Target, the ATP synthase epsilon chain of Legionella pneumophila: MSITTHLDIVSAEHEIFSGVVELVVATGELGEIGITPGHAPLLTVLRPGEVRITLQGGTQDIYYVQGGMLEVQPHCVTILADVAERAEHLDEAAALAAKAKAEAAIASKGGDIDYSVAAAELARAVAQIRAIQKTRKKMK

Starting antibody Fv: VH: EVQLVESGAEVKKPGSSVKVSCKASGYSFRLSAIHWVRQAPGQGLEWMGGIVPVFGFPYYAQKFQGRVTITADESTSTAYMELSSLRSEDTAVYYCARITYTDGLLDIVWGQGTTVTVSS VL: QSALTQPASVSGSLGQSVTISCTGTSSNIGGYYSVSWYQQHPGKAPNLMIYENTRPSGVSNRFSGSKSGNTASLTISGLQAEDEADYYCSSSKKLFSWVFGGGTKLTVL

Predicted starting complex, target first:
Amino acid sequence: MSITTHLDIVSAEHEIFSGVVELVVATGELGEIGITPGHAPLLTVLRPGEVRITLQGGTQDIYYVQGGMLEVQPHCVTILADVAERAEHLDEAAALAAKAKAEAAIASKGGDIDYSVAAAELARAVAQIRAIQKTRKKMK
Amino acid sequence: EVQLVESGAEVKKPGSSVKVSCKASGYSFRLSAIHWVRQAPGQGLEWMGGIVPVFGFPYYAQKFQGRVTITADESTSTAYMELSSLRSEDTAVYYCARITYTDGLLDIVWGQGTTVTVSS
Amino acid sequence: QSALTQPASVSGSLGQSVTISCTGTSSNIGGYYSVSWYQQHPGKAPNLMIYENTRPSGVSNRFSGSKSGNTASLTISGLQAEDEADYYCSSSKKLFSWVFGGGTKLTVL
Repeated sequence: MSITTHLDIVSAEHEIFSGVVELVVATGELGEIGITPGHAPLLTVLRPGEVRITLQGGTQDIYYVQGGMLEVQPHCVTILADVAERAEHLDEAAALAAKAKAEAAIASKGGDIDYSVAAAELARAVAQIRAIQKTRKKMK
Repeated sequence: EVQLVESGAEVKKPGSSVKVSCKASGYSFRLSAIHWVRQAPGQGLEWMGGIVPVFGFPYYAQKFQGRVTITADESTSTAYMELSSLRSEDTAVYYCARITYTDGLLDIVWGQGTTVTVSS
Repeated sequence: QSALTQPASVSGSLGQSVTISCTGTSSNIGGYYSVSWYQQHPGKAPNLMIYENTRPSGVSNRFSGSKSGNTASLTISGLQAEDEADYYCSSSKKLFSWVFGGGTKLTVL
């Protein structure tokens, strides 16, 4: 008998995933957080990064979330994100361009730029690239 | 000790707006949900919407979409609910509530309620 | 999501038990949404009494919650005068989806 929990991954306007899963692994502030069926209720912040899910039957899907919240309830897990997308749908060329732009902004001049904003943009671009690359490596 | 202190009672005319504040203390404001729930005289509880301050984008009940604006200011640990185009049926007590999970248990703290009276 | 249906009122005698029902649908109570119960005395904010079948610290063990199919139930045993209040069920799909039932007035005879 396969033990599952219900997962919703939603962005501000629409639902990106809804279904039963055996495992959810997300990027917390202090590292990866693994959620199995029966996990105690919690509410925590997610950093930009991948969300790996194990579907019923063991198949793994990878999503990218651009920061958000993870809520675990007795019967449902919810990831609420500003932006969420299947990793295979991400535009790698756009992510590489965003990375290069952020790197250039950090390197140019300290007085005219908010380094915290540029650093956040760089981290976001790097996380997107990593999610794309991991999807291409066919994670199980 | 976790506390939510709401702004004082208000009397408003139809067609105007009201903005209720909810000042939080005793916990990490940015990481817990703040919800707004109202109760008209003699009526039940009605959820209006909520916000998690760190994200800055609120979630509204469909009934109030377009009339309610919920915001949070992390620097003052204060959430706000603004309801526009007031009608007499908006006369109610407006509660804020902090919702999170502590040690795997649902953890809710309510404000004392703000009475808003809409009359001509 | 659908409105949650509660009886408008229930009554019971001191020392007896009462059960307050909260009926929803297969897409909320009958599905994967969590259910909570609140007690409200006149002029006061609601208090959480039950989250699913768990009592918060400080809530009497006379209060218990259960769920079967599309119906959640709050049972209060050993009724006391101070149990006279309004009781609301609530269900939640997501952080920002919080639906209340219409409320039940409990009268202790």

The target site lies mostly on strands, where hydrophobic L43, V45, M69 and L80 accompany polar D8, E71 and Q73. Loops contribute E29, P41, P74 and H75. Numbering runs sequentially along each chain.

All structures here, and all judgments of whether a mutation strengthens, weakens or preserves binding, are computed rather than measured. Each step modifies the template, the best design so far.

## Step 1: Two phenylalanines

Problem: Heavy-chain F55 rests against target G68 and M69, and light-chain F96 against L80. What do F55→I and F96→R do?

Solution: They are predicted to be helpful and enter the template. I55 keeps both contacts, while R96 forms a salt bridge with target D8 and touches V10. Charge pairing may explain the gain, though neither mutation is tested alone.

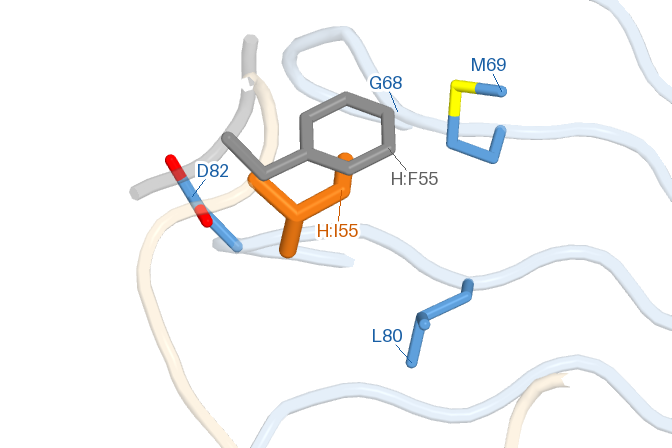
Heavy-chain F55→I near target G68 and M69, with the old side chain gray, the new one orange and target residues blue. In every panel, a dashed line is a polar contact in that particular model; the text counts only contacts that most of the models share.

## Step 2: A tyrosine on each chain

Problem: Heavy-chain Y101 lies against target P41, L42 and L43 and hydrogen-bonds to E71 and Q73. Light-chain Y51, in the framework, touches P41 and P74. How do Y101→L and Y51→M fare?

Solution: The variant is far less likely to bind, by the model, which finds no reliable pose. Both replacements remain hydrophobic, so the missing rings or hydroxyls may matter.

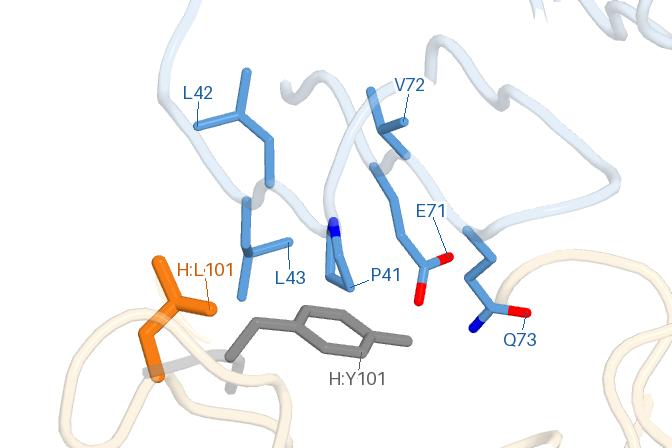
Heavy-chain Y101→L near target P41, L43 and E71.

## Step 3: Serine and arginine

Problem: Light-chain Y32 touches target H6. What if Y32→R accompanies heavy-chain Y101→S, at the target's P41–L43 stretch?

Solution: The pair is predicted to be very harmful, leaving the binding arrangement uncertain. Serine retains a hydroxyl but probably lacks tyrosine's reach, and the arginine may add its own cost.

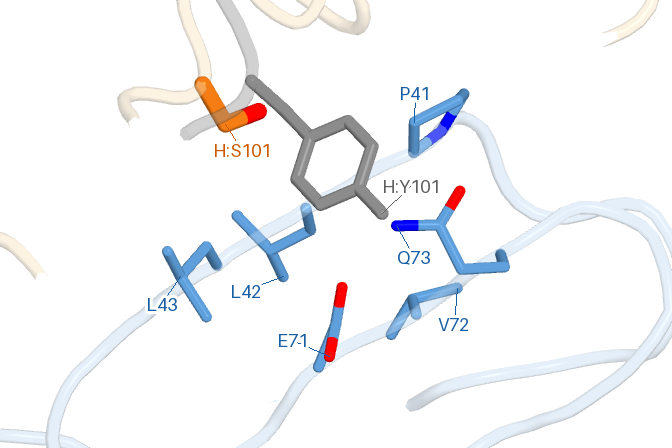
Heavy-chain Y101→S near target L43, E71 and Q73.

## Step 4: Leucine and phenylalanine

Problem: At those same contacts, what about heavy-chain Y101→L with light-chain Y32→F?

Solution: By the model, binding is much less likely, and no clear pose emerges. Since Y32→F removes only a hydroxyl, suspicion falls mainly on losing Y101.

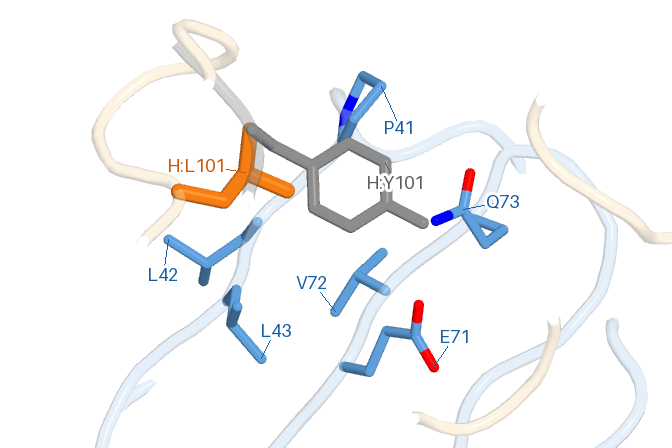
Heavy-chain Y101→L beside target P41, L42 and L43.

## Step 5: Larger side chains

Problem: Heavy-chain I55 touches target G68 and M69. Light-chain K93 and R96 both pair with target D8, and touch C76 and V10 respectively. What follows from I55→Y, K93→R and R96→W?

Solution: The combination is predicted to be harmful. Y55 keeps its neighbours, and R93 holds D8 while hydrogen-bonding to Q73 through a backbone atom. W96 trades its salt bridge for target L43, M69 and L80. That trade may be costly, as may hydrogen bonds lost by heavy-chain Y59 and Y101.

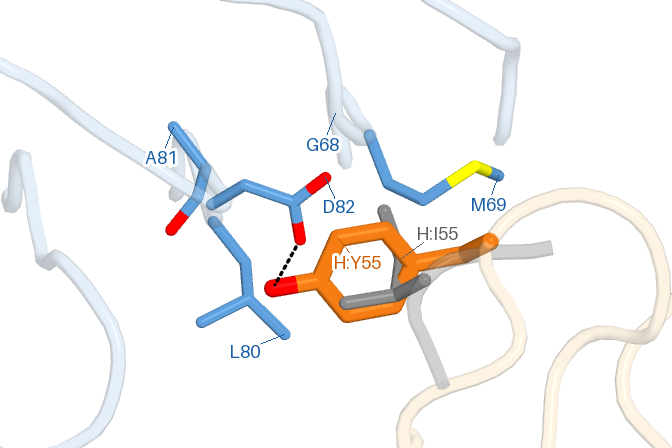
Heavy-chain I55→Y near target G68 and M69.

## Step 6: Around target L80

Problem: Heavy-chain F57 covers target S11, A12 and L80–D82. Light-chain L95 meets L43, E71 and L80. What do F57→R and L95→S bring?

Solution: The model rates binding far less likely and cannot place the antibody reliably. Two polar replacements probably strip away the hydrophobic cover around L80.

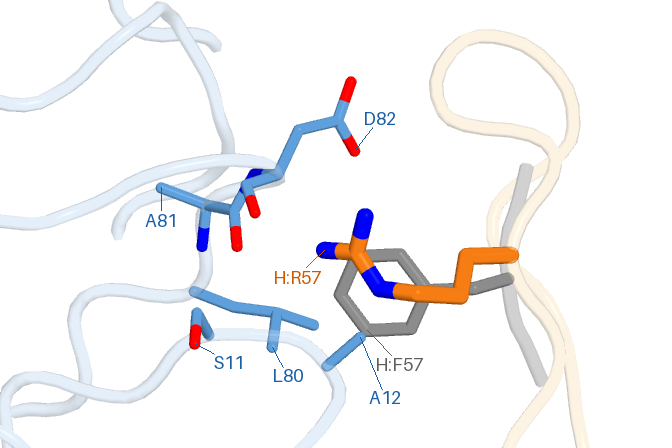
Heavy-chain F57→R, laid onto the template's pose, near target L80, A81 and D82.

## Step 7: Two hydroxyl groups

Problem: Heavy-chain Y59 touches target L80 and hydrogen-bonds to the S11 backbone, while heavy-chain T100 grazes L43. How do Y59→L and T100→V compare?

Solution: This variant is more likely to bind, by the model, and becomes the template. L59 only brushes L80 and V100 has no consistent target contact, so neither directly explains the gain. Elsewhere, heavy-chain R30 pairs with target E29 and heavy-chain V54 reaches V45 as other contacts lapse, suggesting a shift in fit.

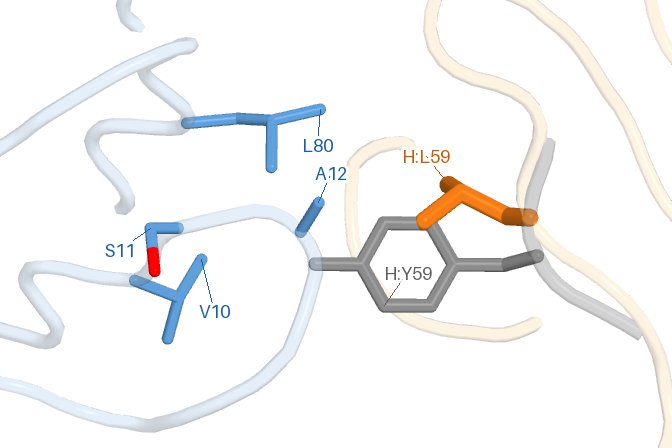
Heavy-chain Y59→L near target S11 and L80.

## Step 8: Two light-chain charges

Problem: Light-chain E52 touches target P74 and hydrogen-bonds to H75. Light-chain R96 now pairs with target D8 and E15. What happens with E52→S and R96→I?

Solution: Together they are predicted to be very harmful, with no dependable pose. Isoleucine cannot form salt bridges, and serine may be too short to reach H75.

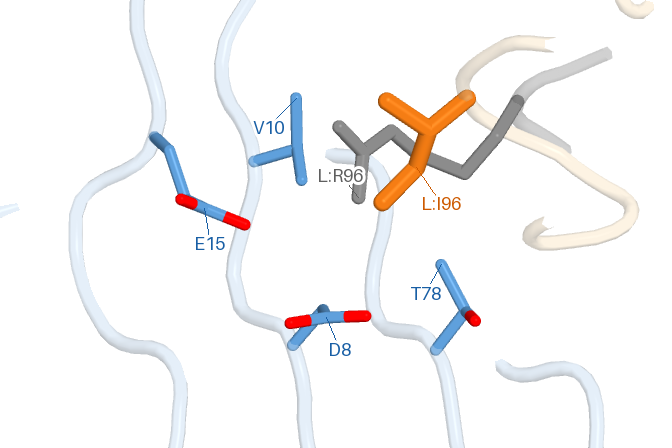
Light-chain R96→I near target D8, V10 and E15.

## Step 9: Glycine and isoleucine

Problem: Light-chain Y32 meets target H6, H75 and C76, while light-chain L95 sits among residues including L43, M69 and L80. What is the effect of Y32→G and L95→I?

Solution: Binding becomes much less likely, by the model, and the complex is left uncertain. Glycine removes a whole ring and may loosen its loop, though isoleucine's different branching could contribute.

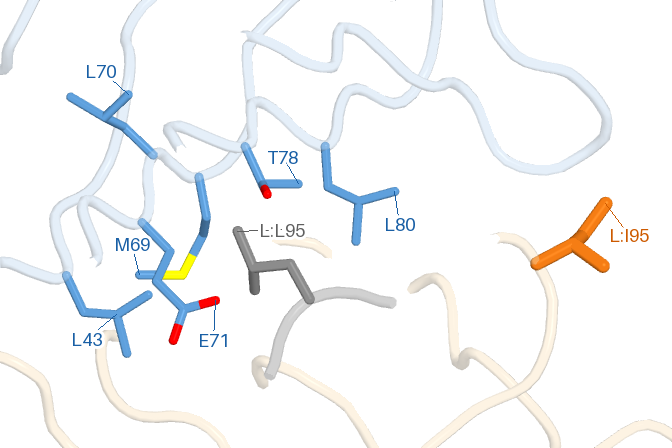
Light-chain L95→I, laid onto the template's pose, near target L43, E71 and L80.

## Step 10: CDR-H1 and CDR-L1

Problem: Heavy-chain L31 touches target V45. Light-chain Y32 lies against H6, H75 and C76, and light-chain S34 hydrogen-bonds to Q73. How do L31→H, Y32→L and S34→D perform?

Solution: The trio is predicted to be strongly harmful and yields no trustworthy pose. Possible causes include losing the ring and bringing an acid toward target E71.

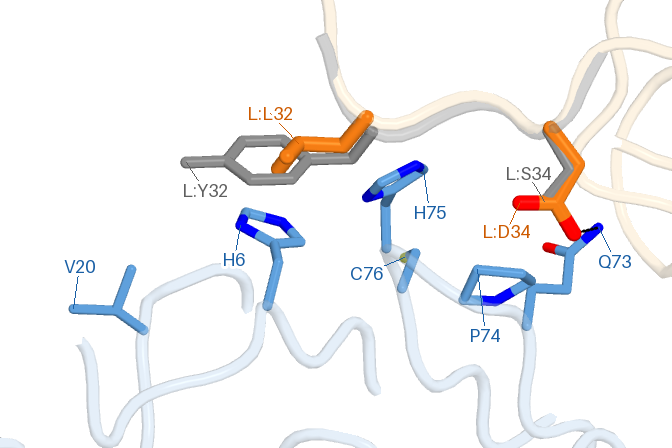
Light-chain Y32→L and S34→D near target H6, Q73 and H75.

## Step 11: Beside target L43

Problem: Heavy-chain S32 and I99 both skim target L43, and S32 also brushes M69. What comes of S32→D and I99→L?

Solution: The model finds this design far less likely to bind and settles on no pose. Such slight original contacts explain little, although a charge may be unwelcome beside these hydrophobic residues.

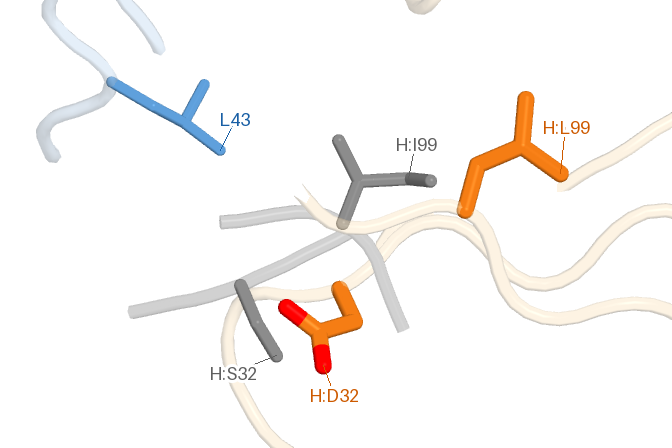
Heavy-chain S32→D and I99→L near target L43.

## Step 12: Three loops

Problem: Heavy-chain Y101 contacts target P41–L43 and E71, light-chain Y32 meets H6 and H75, and light-chain R96 pairs with D8 and E15. What about Y101→V, Y32→W and R96→P?

Solution: They are predicted to be very harmful, with no convincing complex. This matches the other variants lacking Y101, though proline also removes a charge and may distort its loop.

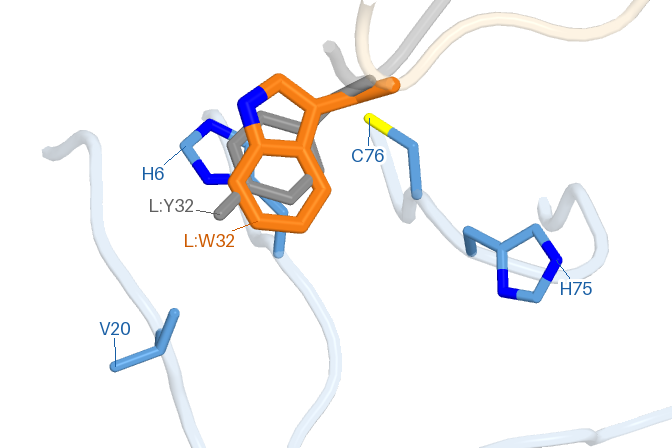
Light-chain Y32→W near target H6, H75 and C76.

## Step 13: Redistributing charge

Problem: Heavy-chain L31 touches target V45, and heavy-chain L59 grazes L80. Light-chain K94 contacts E71, partly through a backbone hydrogen bond. Where do L31→E, L59→Y and K94→S lead?

Solution: The set is predicted to be helpful and joins the template. E31 keeps the V45 contact despite nearing like-charged target E29, Y59 only skims L80, and S94 meets T78. Heavy-chain I55 regains target M69, and Y101 its bond to Q73. Better seating may outweigh the repulsion, but no single mutation can be credited.

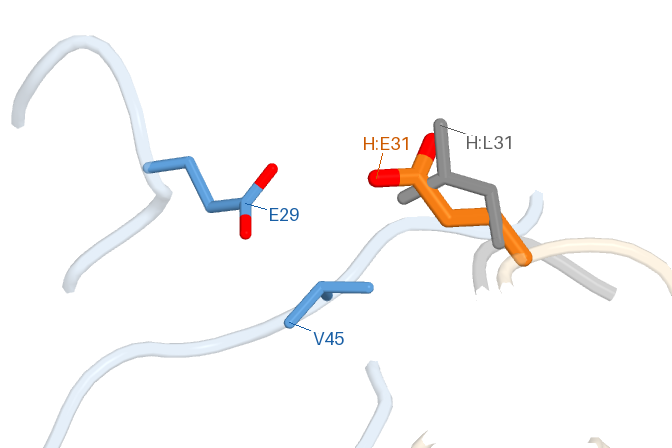
Heavy-chain L31→E near target E29 and V45.

## Step 14: Branched side chains

Problem: Heavy-chain I99 brushes target L43, while light-chain L95 contacts L43, E71 and L80. What do I99→T and L95→I change?

Solution: They are predicted to be harmless but bring no clear gain, so the template stays. T99 still grazes L43. I95 loses L43 but keeps L80 and the backbone hydrogen bond to E71. This tolerance suggests that light-chain Y32→G was the larger problem in step 9, albeit on a different template.

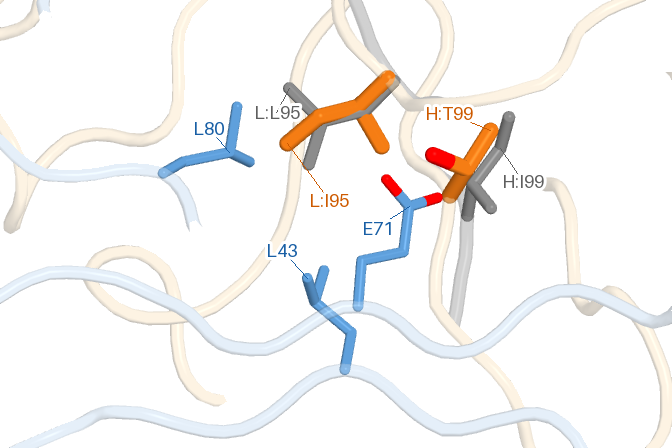
Light-chain L95→I and heavy-chain I99→T near target L43, E71 and L80.

## Step 15: Tryptophan and two arginines

Problem: Heavy-chain G104 lightly touches target A40 and P41. Light-chain S34 skims Q73–H75, and light-chain K93 pairs with D8. How do G104→W, S34→R and K93→R turn out?

Solution: The result is far less likely to bind, by the model. Yet W104 lies against target A40, P41 and P74, R34 pairs with E71, and R93 adds a hydrogen bond to H6. The added bulk may displace neighbours: heavy-chain Y101 loses target L42, light-chain Y51 loses P74, and light-chain E52 loses its bond to H75.

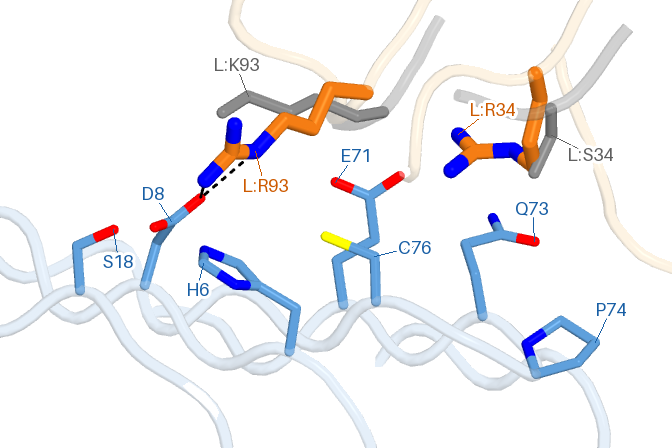
Light-chain K93→R and S34→R near target H6, D8 and E71.

## What the target wants

The best design comes from step 13 and is far more likely to bind than the start, by the model. It carries heavy-chain L31→E, F55→I and T100→V, with light-chain K94→S and F96→R.

Its sequence: VH: EVQLVESGAEVKKPGSSVKVSCKASGYSFRESAIHWVRQAPGQGLEWMGGIVPVIGFPYYAQKFQGRVTITADESTSTAYMELSSLRSEDTAVYYCARIVYTDGLLDIVWGQGTTVTVSS VL: QSALTQPASVSGSLGQSVTISCTGTSSNIGGYYSVSWYQQHPGKAPNLMIYENTRPSGVSNRFSGSKSGNTASLTISGLQAEDEADYYCSSSKSLRSWVFGGGTKLTVL

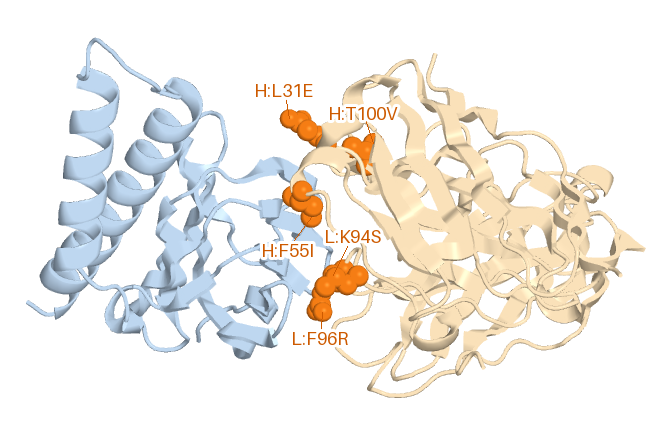
The final complex, with the target pale blue, the binder pale orange and side chains that differ from the start as orange spheres.

The predictions favor tyrosine at heavy-chain 101, where a ring covers target P41–L43 and hydrogen bonds reach E71 and Q73. They also favor hydrophobic cover around target M69, L80 and A81, supplied by heavy-chain I55 and F57 and by leucine or isoleucine at light-chain 95.

On the light chain, the preferred design keeps Y32 and E52 by the target's histidines and has basic residues at 93 and 96. In the final model, K93 holds the salt bridge to target D8, while R96 lies against V10 and L80.

Because mutations come in groups, these assignments remain inferences. The predictions argue against replacing heavy-chain Y101, making heavy-chain 57 and light-chain 95 polar together, or crowding the target's P41 and Q73 region with bulk and charge, even when that creates new contacts.